Substitutions in a minibinder against Sciscionella single-stranded DNA-binding protein

Target sequence: MNQTVLTVVGNVATDPVLRKTAEQIPVANFRLASTERRFDKELGQWVDGDTLFIAVTSWRKLAERVGETLRTGDPVVVTGKIVTKSFEHEGNMRTVTEMTGYAIGPNIARCSVTVRRANHELEPVEWVPEVAA

Starting binder sequence: MDPADQSPENKARVANAAERAGFRGEDLELFKARFAYGSRWAKEHDPEAYEEVRELLERLEATEDPRERRRIANRIMPYTWILVKEALASQ

A model of the two together, with the target as the first chain:
């Protein structure tokens, strides 16, 4: 009911780790960095502002695609839920806030991308909605 | 060495490896906690993951190049976090 969903625009900060769980479910994890840009009036130029670092976990087919596709530096857009998980270690509660990615893609404002479509014939659509850009 | 071993010597070994990779303060404490928790679970439940974590730690310890140390540490961190999450899900 009360999931927190957000979209983060940034760059892959670490190469994804892809593995299968003991139950053979694919899972991938990488860190995402999102650095704000602000205009510095005294310098007359854009400079880096605050940076958000957050771990992104993906599962199953998305995890496999993440592992095959993404590398450190890649510009990405990630939409997913954010959650804080915790575990106890030596009497101390440790917490980690991460995203579970629902959709992950290259930020095509920052790179060139070639999309390979599924290898099947597409059926004609009855109509294509015309929407304002 | 056994990454699941919680002896003071082994804990110091893990801490030193993380410090050499640039981990400090809360980041260092989290590295140590995730490593200990995840490797302990893996030793009992996922022998292949346990061996991978052990090999990564050994590589991190053996590497003198700061950039390579950081790259290896950046692989250990998510790997052990996945193991912690698997352990939590199994409870």
């Amino acid at each position: 009911m009360n999931q927190t969903v957000l979209t983060v625009v940034g760059n892959v900060a670490t190469d994804p780790v892809l593995r299968k769980t003991a139950e053979q479910i694919p899972v991938a994890n990488f860190r995402l960095a999102s650095t704000e840009r602000r205009f510095d009036k005294e310098l007359g130029q854009w400079v880096d502002g605050d940076t958000l670092f957050i771990a992104v976990t993906s599962w199953r087919k998305l995890a496999e695609r993440v592992g095959e596709t993404l590398r450190t530096g890649d510009p990405v857009v990630v939409t997913g839920k954010i959650v804080t998980k915790s575990f106890e270690h030596e009497g101390n509660m440790r917490t980690v806030t991460e995203m579970t990615g629902y959709a992950i893609g290259p930020n095509i404002a920052r790179c060139s991308v070639t999309v390979r479509r599924a290898n099947h014939e597409l059926e004609p659509v009855e109509w294509v909605p015309e929407v304002a850009a | 060495m056994d990454p699941a071993d919680q002896s003071p010597e082994n804990k110091a070994r893990v801490a030193n490896a993380a410090e050499r990779a640039g981990f400090r303060g809360e980041d260092l404490e989290l590295f140590k906690a995730r490593f200990a928790y995840g490797s302990r679970w893996a030793k009992e439940h996922d022998p292949e993951a346990y061996e991978e974590v052990r090999e990564l730690l050994e590589r991190l310890e053996a590497t003198e190049d700061p950039r390579e140390r950081r790259r290896i540490a950046n692989r250990i961190m998510p790997y052990t976090w996945i193991l912690v999450k698997e352990a939590l899900a199994s409870q």

All structures and outcomes here are computed, with a model's score standing in for an experiment.

1. What does Glu86→Met, in the binder's fourth helix, do to the starting baseline? Prediction: It is expected to reduce affinity greatly. Glutamate forms a salt bridge with target Arg19, packs against target Thr21 and hydrogen-bonds to the backbone of target Ala22. Uncharged methionine only grazes the target's Lys20 and Thr21, so the lost polar contacts probably matter in this baseline.

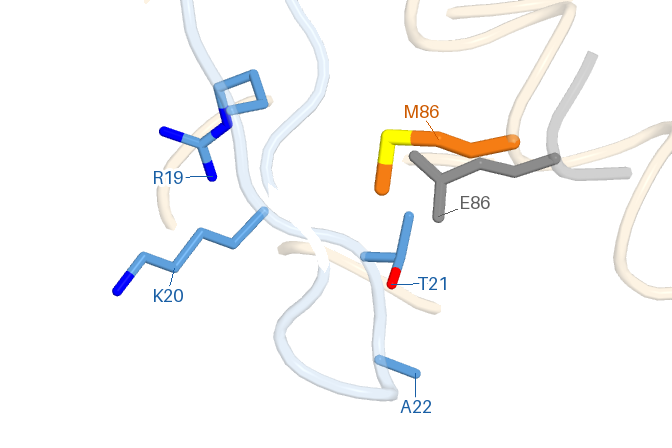
Glu86→Met near target Arg19, Thr21 and Ala22, with the old side chain gray, the new one orange and target residues blue. The close-ups each come from a single predicted structure, whose polar contacts are dashed; the discussion ignores those that don't recur across predictions.

2. How does the binder fare with Arg34→Phe in helix 2 plus Pro78→Val and Leu88→Ala in helix 4? Prediction: This design is inferior by the score. Phe34 adds target Val96 to arginine's contact with target Phe87, and Val78, like proline, rests on the target's Val17 and Asn29. The short Ala88 loses leucine's contact with target Phe87, a possible cost, though no substitution is isolated.

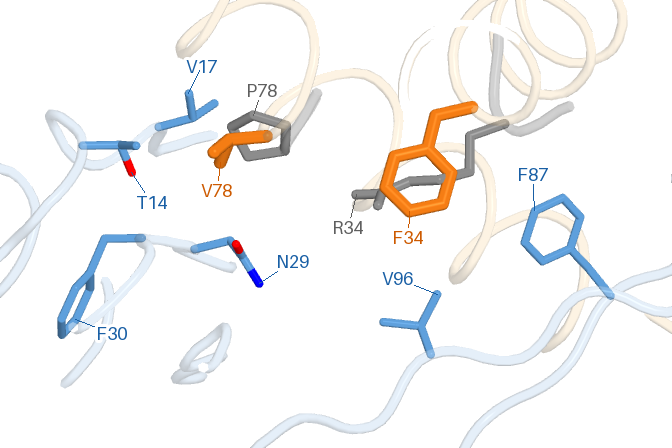
Pro78→Val and Arg34→Phe with target Val17, Asn29, Phe87 and Val96.

3. What follows from Lys85→Leu in binder helix 4? Prediction: The score is essentially unchanged, and the baseline stays. Lysine hydrogen-bonds to target Thr57, forms a salt bridge with target Glu98 and packs against the target's own Lys85. Leucine packs against all three, suggesting that nonpolar contact can substitute for the polar bonds.

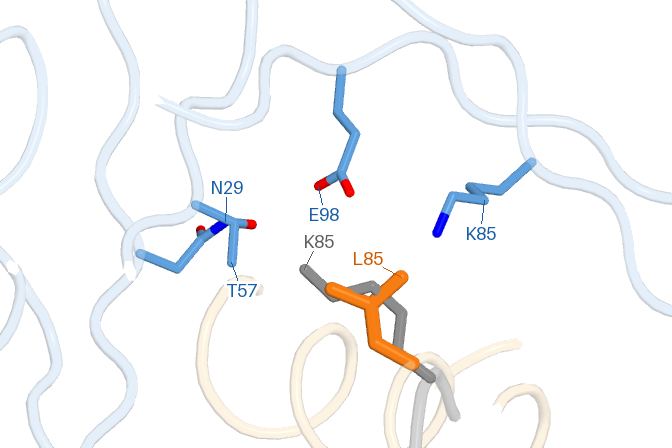
Lys85→Leu beside target Thr57, Lys85 and Glu98.

4. What is the effect of Arg34→Met alone? Prediction: A large reduction in affinity is expected. Methionine keeps the contact with target Phe87 and adds target Val96. However, binder Leu30 loses target Phe87, and binder Trp81 trades the target's Lys85 and Phe87 for its Asn29, Ala55 and Thr97. That rearrangement may outweigh the local gain.

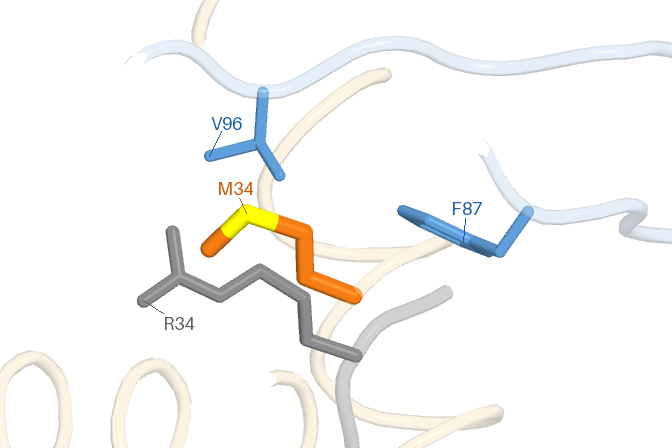
Arg34→Met beside target Phe87 and Val96.

5. What happens with Gln6→Lys in a binder loop, Tyr37→Lys in helix 2 and Arg75→Tyr in helix 4? Prediction: The design is far inferior by the score, and the model cannot place it reliably. In the baseline, Gln6 and Arg75 only skim the target, while Tyr37 packs against target Phe87. Replacing that ring with a charge is a plausible cause, but the three effects cannot be separated.

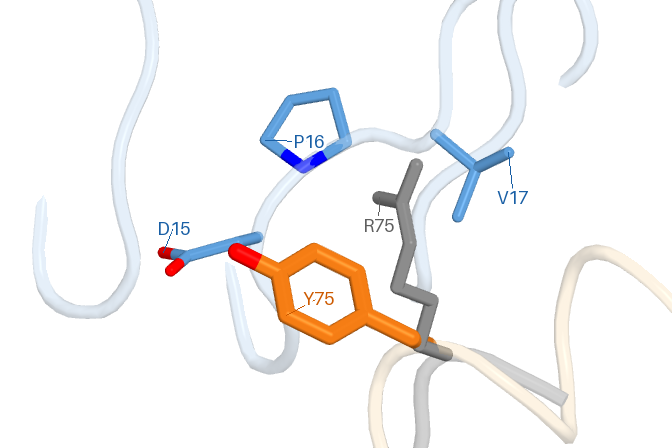
Arg75→Tyr, overlaid on the baseline pose, near target Asp15, Pro16 and Val17.

6. How does Glu86→Asp compare with the baseline? Prediction: It is expected to reduce affinity sharply, and its binding position is uncertain. Aspartate keeps the charge but is one carbon shorter. It may not reach target Arg19 and Ala22 as glutamate does, contacts on which this baseline seems to depend.

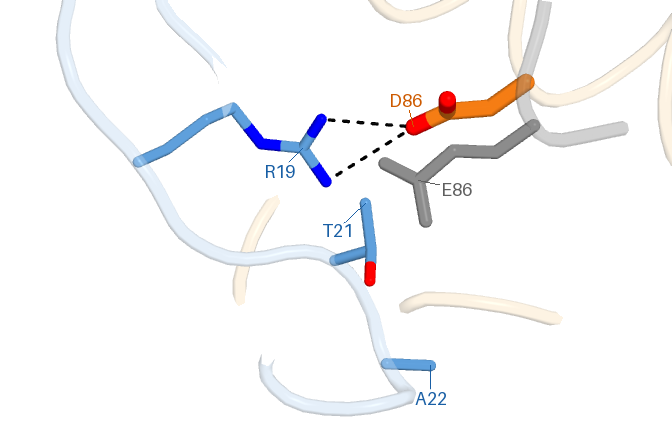
Glu86→Asp near target Arg19, Thr21 and Ala22.

7. What comes of Glu29→Met and Ala33→Val in binder helix 2, with Val84→Ile in helix 4? Prediction: By the score, the design is much inferior, with no dependable arrangement on the target. Glu29 originally just brushes target Arg94, Ala33 sits against the target's Phe87, His89 and Arg94, and Val84 also meets target Phe87. Enlarging the latter two binder residues could crowd that ring, though neither is tested alone.

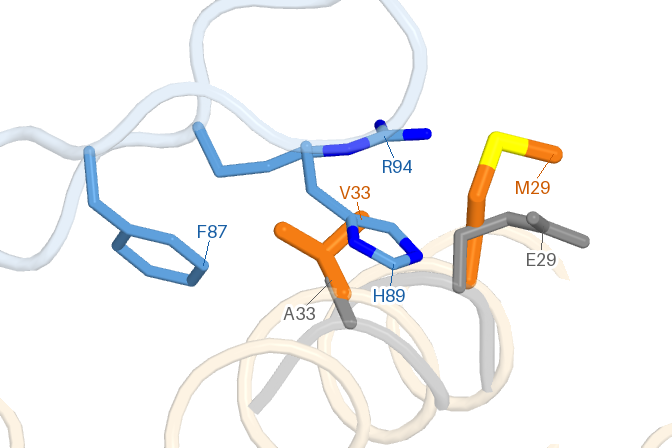
Ala33→Val and Glu29→Met, overlaid on the baseline pose, near target Phe87, His89 and Arg94.

8. What does Lys85→Tyr do in the binder? Prediction: It is expected to reduce affinity substantially. Tyrosine reaches target Trp59 and still touches the target's Lys85 and Glu98, but lysine's hydrogen bond and salt bridge disappear. Since leucine is tolerated without those bonds, bulk is the likelier problem: binder Trp81 again leaves the target's Lys85 and Phe87.

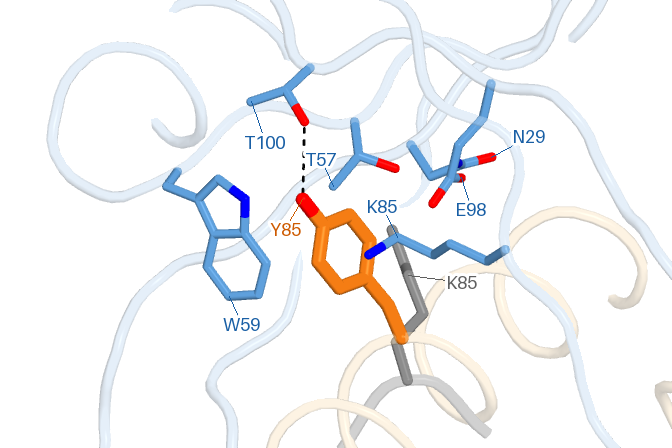
Lys85→Tyr among target Thr57, Trp59, Lys85 and Glu98.

9. What about Leu88→Gln, near the end of binder helix 4? Prediction: The design scores as far inferior, and the modelled complex is unreliable. Leucine packs against target Phe87 in the baseline. A polar amide is probably a poorer neighbor for that ring, consistent with a nonpolar preference here.

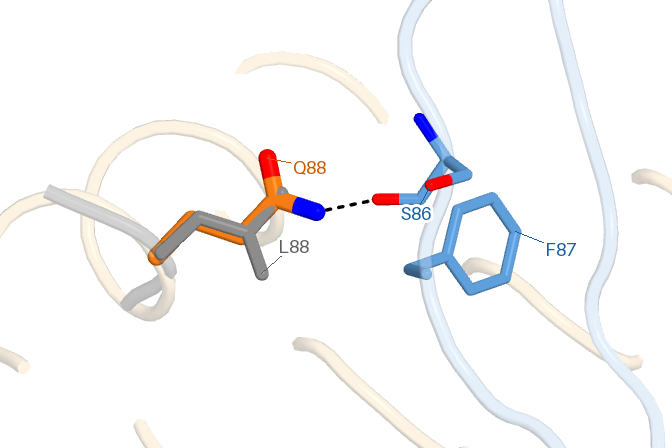
Leu88→Gln beside target Ser86 and Phe87.

10. How does the binder respond to Pro78→Gln? Prediction: The substitution is expected to enhance affinity, and this design becomes the baseline. Glutamine retains proline's packing against the target's Val17 and Asn29, and adds hydrogen bonds to target Thr14 and the backbone of target Asp15 and Asn29. Binder Tyr79 also gains a hydrogen bond to target Arg19. An amide can both donate and accept hydrogen bonds, which likely suits this polar edge of the target's sheet.

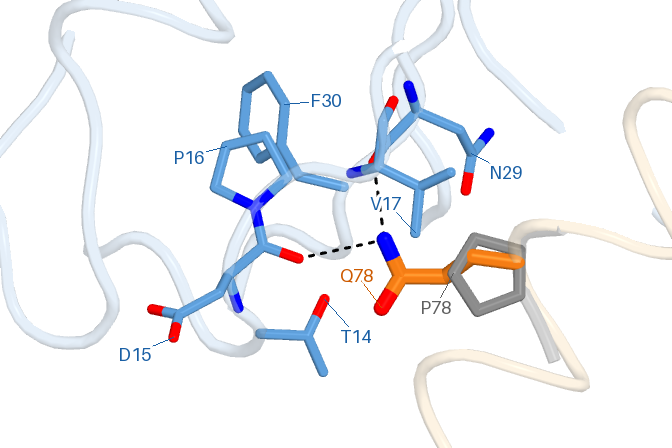
Pro78→Gln with target Thr14, Asp15, Val17 and Asn29.

11. What results from combining Arg34→Trp, Asp46→Lys in a binder loop, and Gln78→Tyr? Prediction: Affinity is expected to fall steeply, and no trustworthy pose emerges. Tryptophan brings bulk beside target Phe87, lysine puts a like charge where Asp46 pairs with target Arg19, and tyrosine removes the hydrogen-bonding amide of Gln78. Any of these could contribute.

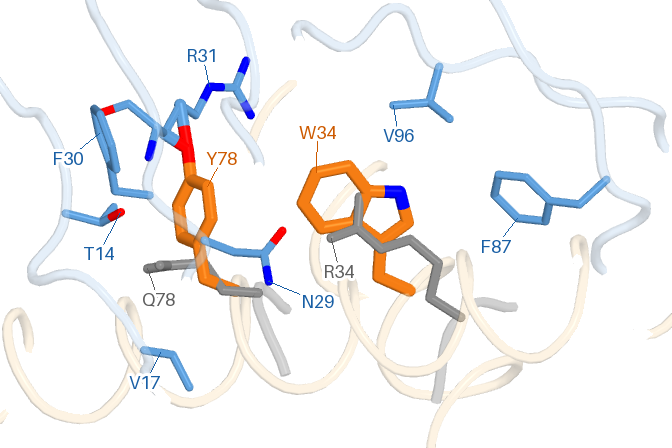
Gln78→Tyr and Arg34→Trp with target Thr14, Val17, Asn29, Phe87 and Val96.

12. What results from combining Arg34→Tyr, Leu57→Gln in binder helix 3, and Arg75→Tyr? Prediction: The design is superior by the score, and all three substitutions enter the baseline. Tyr34 covers target Val96 as well as Phe87, Tyr75 replaces arginine against target Val17, and binder position 57 makes no lasting target contact before or after. Aromatic packing may help, but no substitution can be credited alone. Phe34 and Met34 also reach target Val96 in inferior designs, so that contact is not a sufficient explanation.

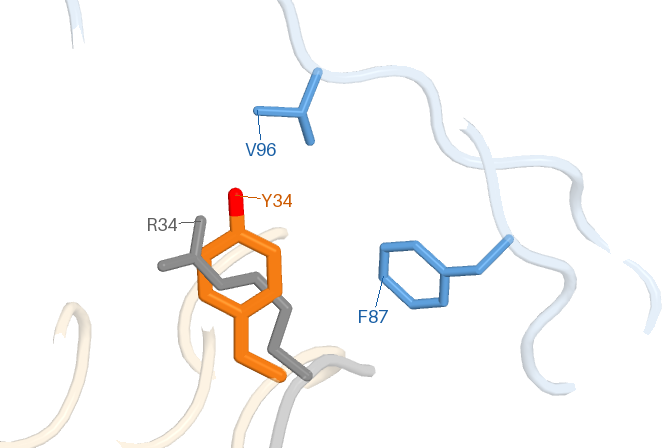
Arg34→Tyr beside target Phe87 and Val96.

13. What does Met1→Phe do at the binder's N-terminus? Prediction: The score holds about level, so Met1 stays. Neither side chain has a steady contact with the target, which probably explains the indifference. Binder Glu26 loses a salt bridge with target Arg94 at no evident cost.

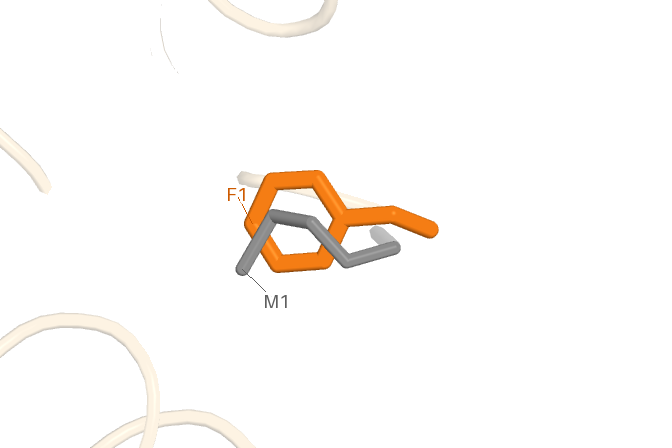
Met1→Phe, with no target residue near enough to show.

14. How does Lys85→Phe fare in the binder? Prediction: It is markedly inferior by the score. Phenylalanine packs against the target's Thr57, Trp59, Lys85 and Glu98, giving up lysine's salt bridge and its hydrogen bonds to target Asn29 and Thr57. As with tyrosine, binder Trp81 loses the target's Lys85 and Phe87, suggesting that a ring here crowds it.

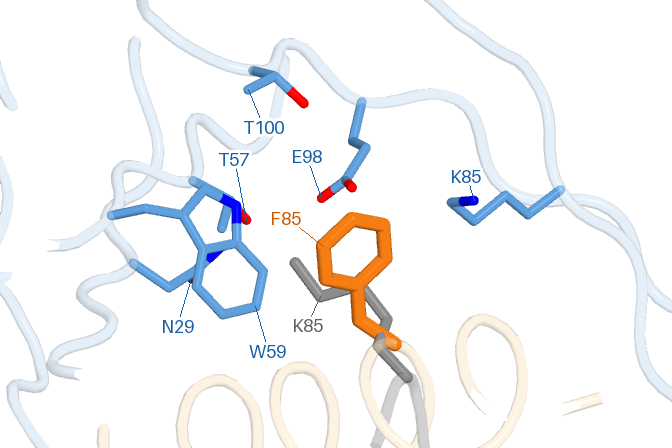
Lys85→Phe among target Thr57, Trp59, Lys85 and Glu98.

15. What does Glu86→Asp do in the current baseline? Prediction: Little change in affinity is expected, and Glu86 is retained. Aspartate only grazes target Thr21, losing the bonds to target Arg19 and Ala22 but also glutamate's proximity to the like-charged target Glu23. The contrast with design 6 suggests that the substitutions adopted since then make the interface less dependent on this position.

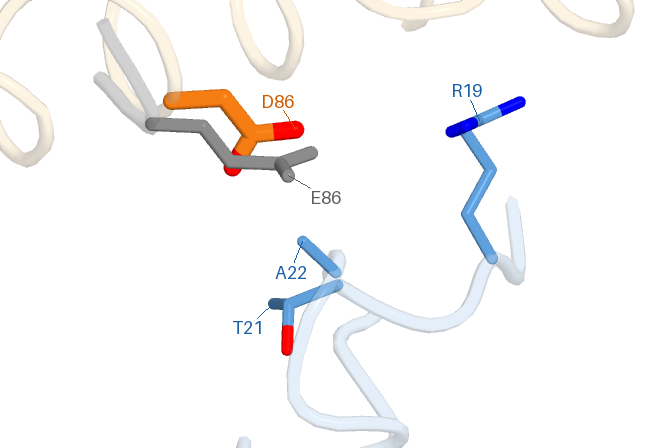
Glu86→Asp near target Arg19, Thr21 and Ala22.

16. And what does Lys85→Leu do in the current baseline? Prediction: It is expected to enhance affinity and is carried forward. Leucine again trades lysine's polar bonds for packing against the target's Thr57, Lys85 and Glu98. It may fit without disturbing binder Trp81, while removing a positive charge beside target Lys85. The contacts do not clearly explain why it helps here yet is neutral in design 3.

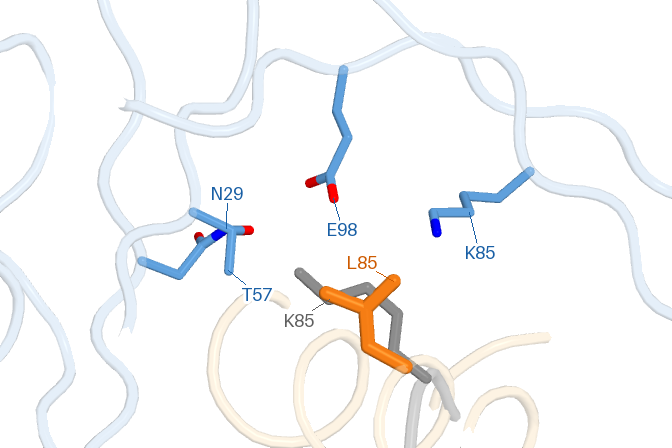
Lys85→Leu beside target Thr57, Lys85 and Glu98.

17. What is the effect of Tyr37→Phe in binder helix 2? Prediction: The two designs score about equally, and Tyr37 remains. Both rings pack against target Phe87, so the hydroxyl appears dispensable.

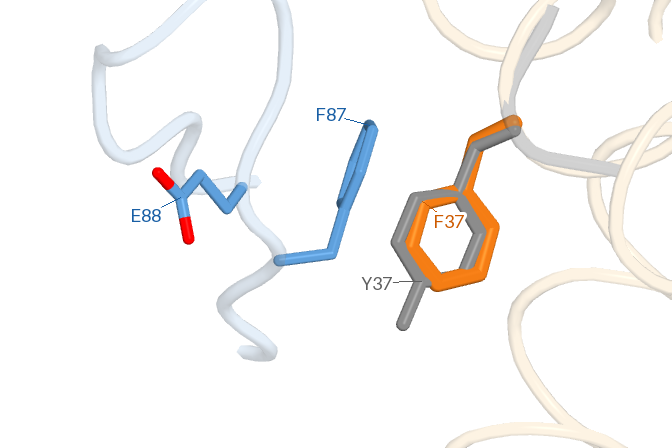
Tyr37→Phe beside target Phe87 and Glu88.

18. What follows from Ile82→Phe in binder helix 4? Prediction: A large loss of affinity is expected, so the baseline stands. Isoleucine nestles among the target's Val17, Arg19, Val27 and Asn29, whereas phenylalanine keeps only Arg19 and Val27. Binder Gln78 loses its hydrogen bond to the backbone of target Asp15, and binder Tyr79 its bond to target Arg19. The ring is probably too large for this site.

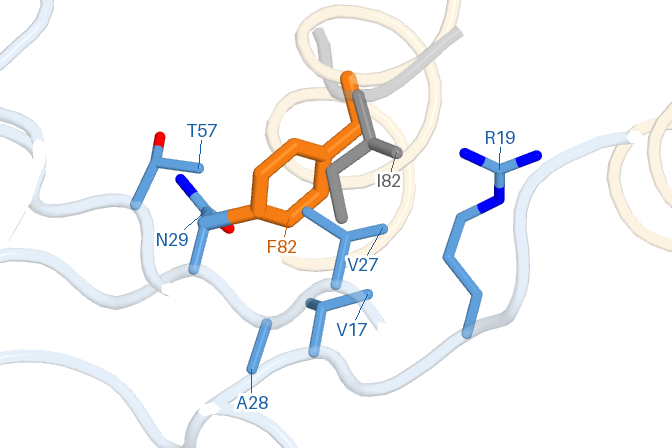
Ile82→Phe among target Val17, Arg19, Val27 and Asn29.

The best overall is design 16, carrying Arg34→Tyr, Leu57→Gln, Arg75→Tyr, Pro78→Gln and Lys85→Leu. It is far superior to the start by the score, and its interface is modelled with confidence.

Final binder sequence: MDPADQSPENKARVANAAERAGFRGEDLELFKAYFAYGSRWAKEHDPEAYEEVRELQERLEATEDPRERRRIANYIMQYTWILVLEALASQ

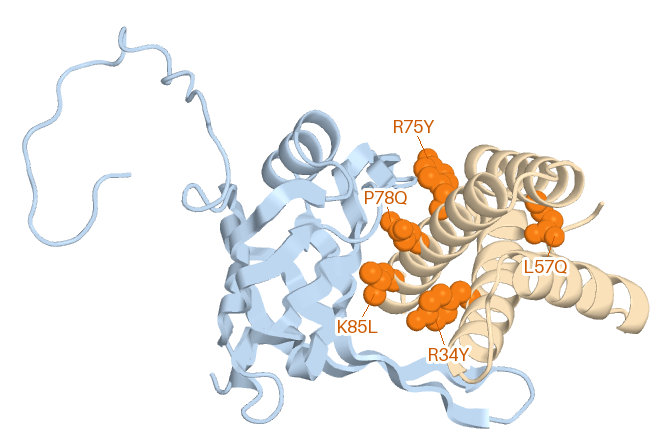
The final complex, with the target pale blue, the binder pale orange and side chains that differ from the start as orange spheres.

The predictions favor a binder whose fourth helix lies on the target's strands, with glutamine at 78 bonding to the polar edge, isoleucine at 82 and leucine at 85. Binder Trp81 should keep its contacts with the target's Lys85, Phe87, Val96 and Glu98. Around target Phe87, the favored binder has Ala33, Val84 and a ring at 37, with Leu88 nearby. Tyrosines at binder positions 34 and 75 are supported only as part of a combination. Binder Asp46 and Glu86 complement target Arg19, though the need for Glu86 depends on the background. The predictions argue against rings at binder positions 82 and 85, methionine at 34 or 86, and glutamine at 88.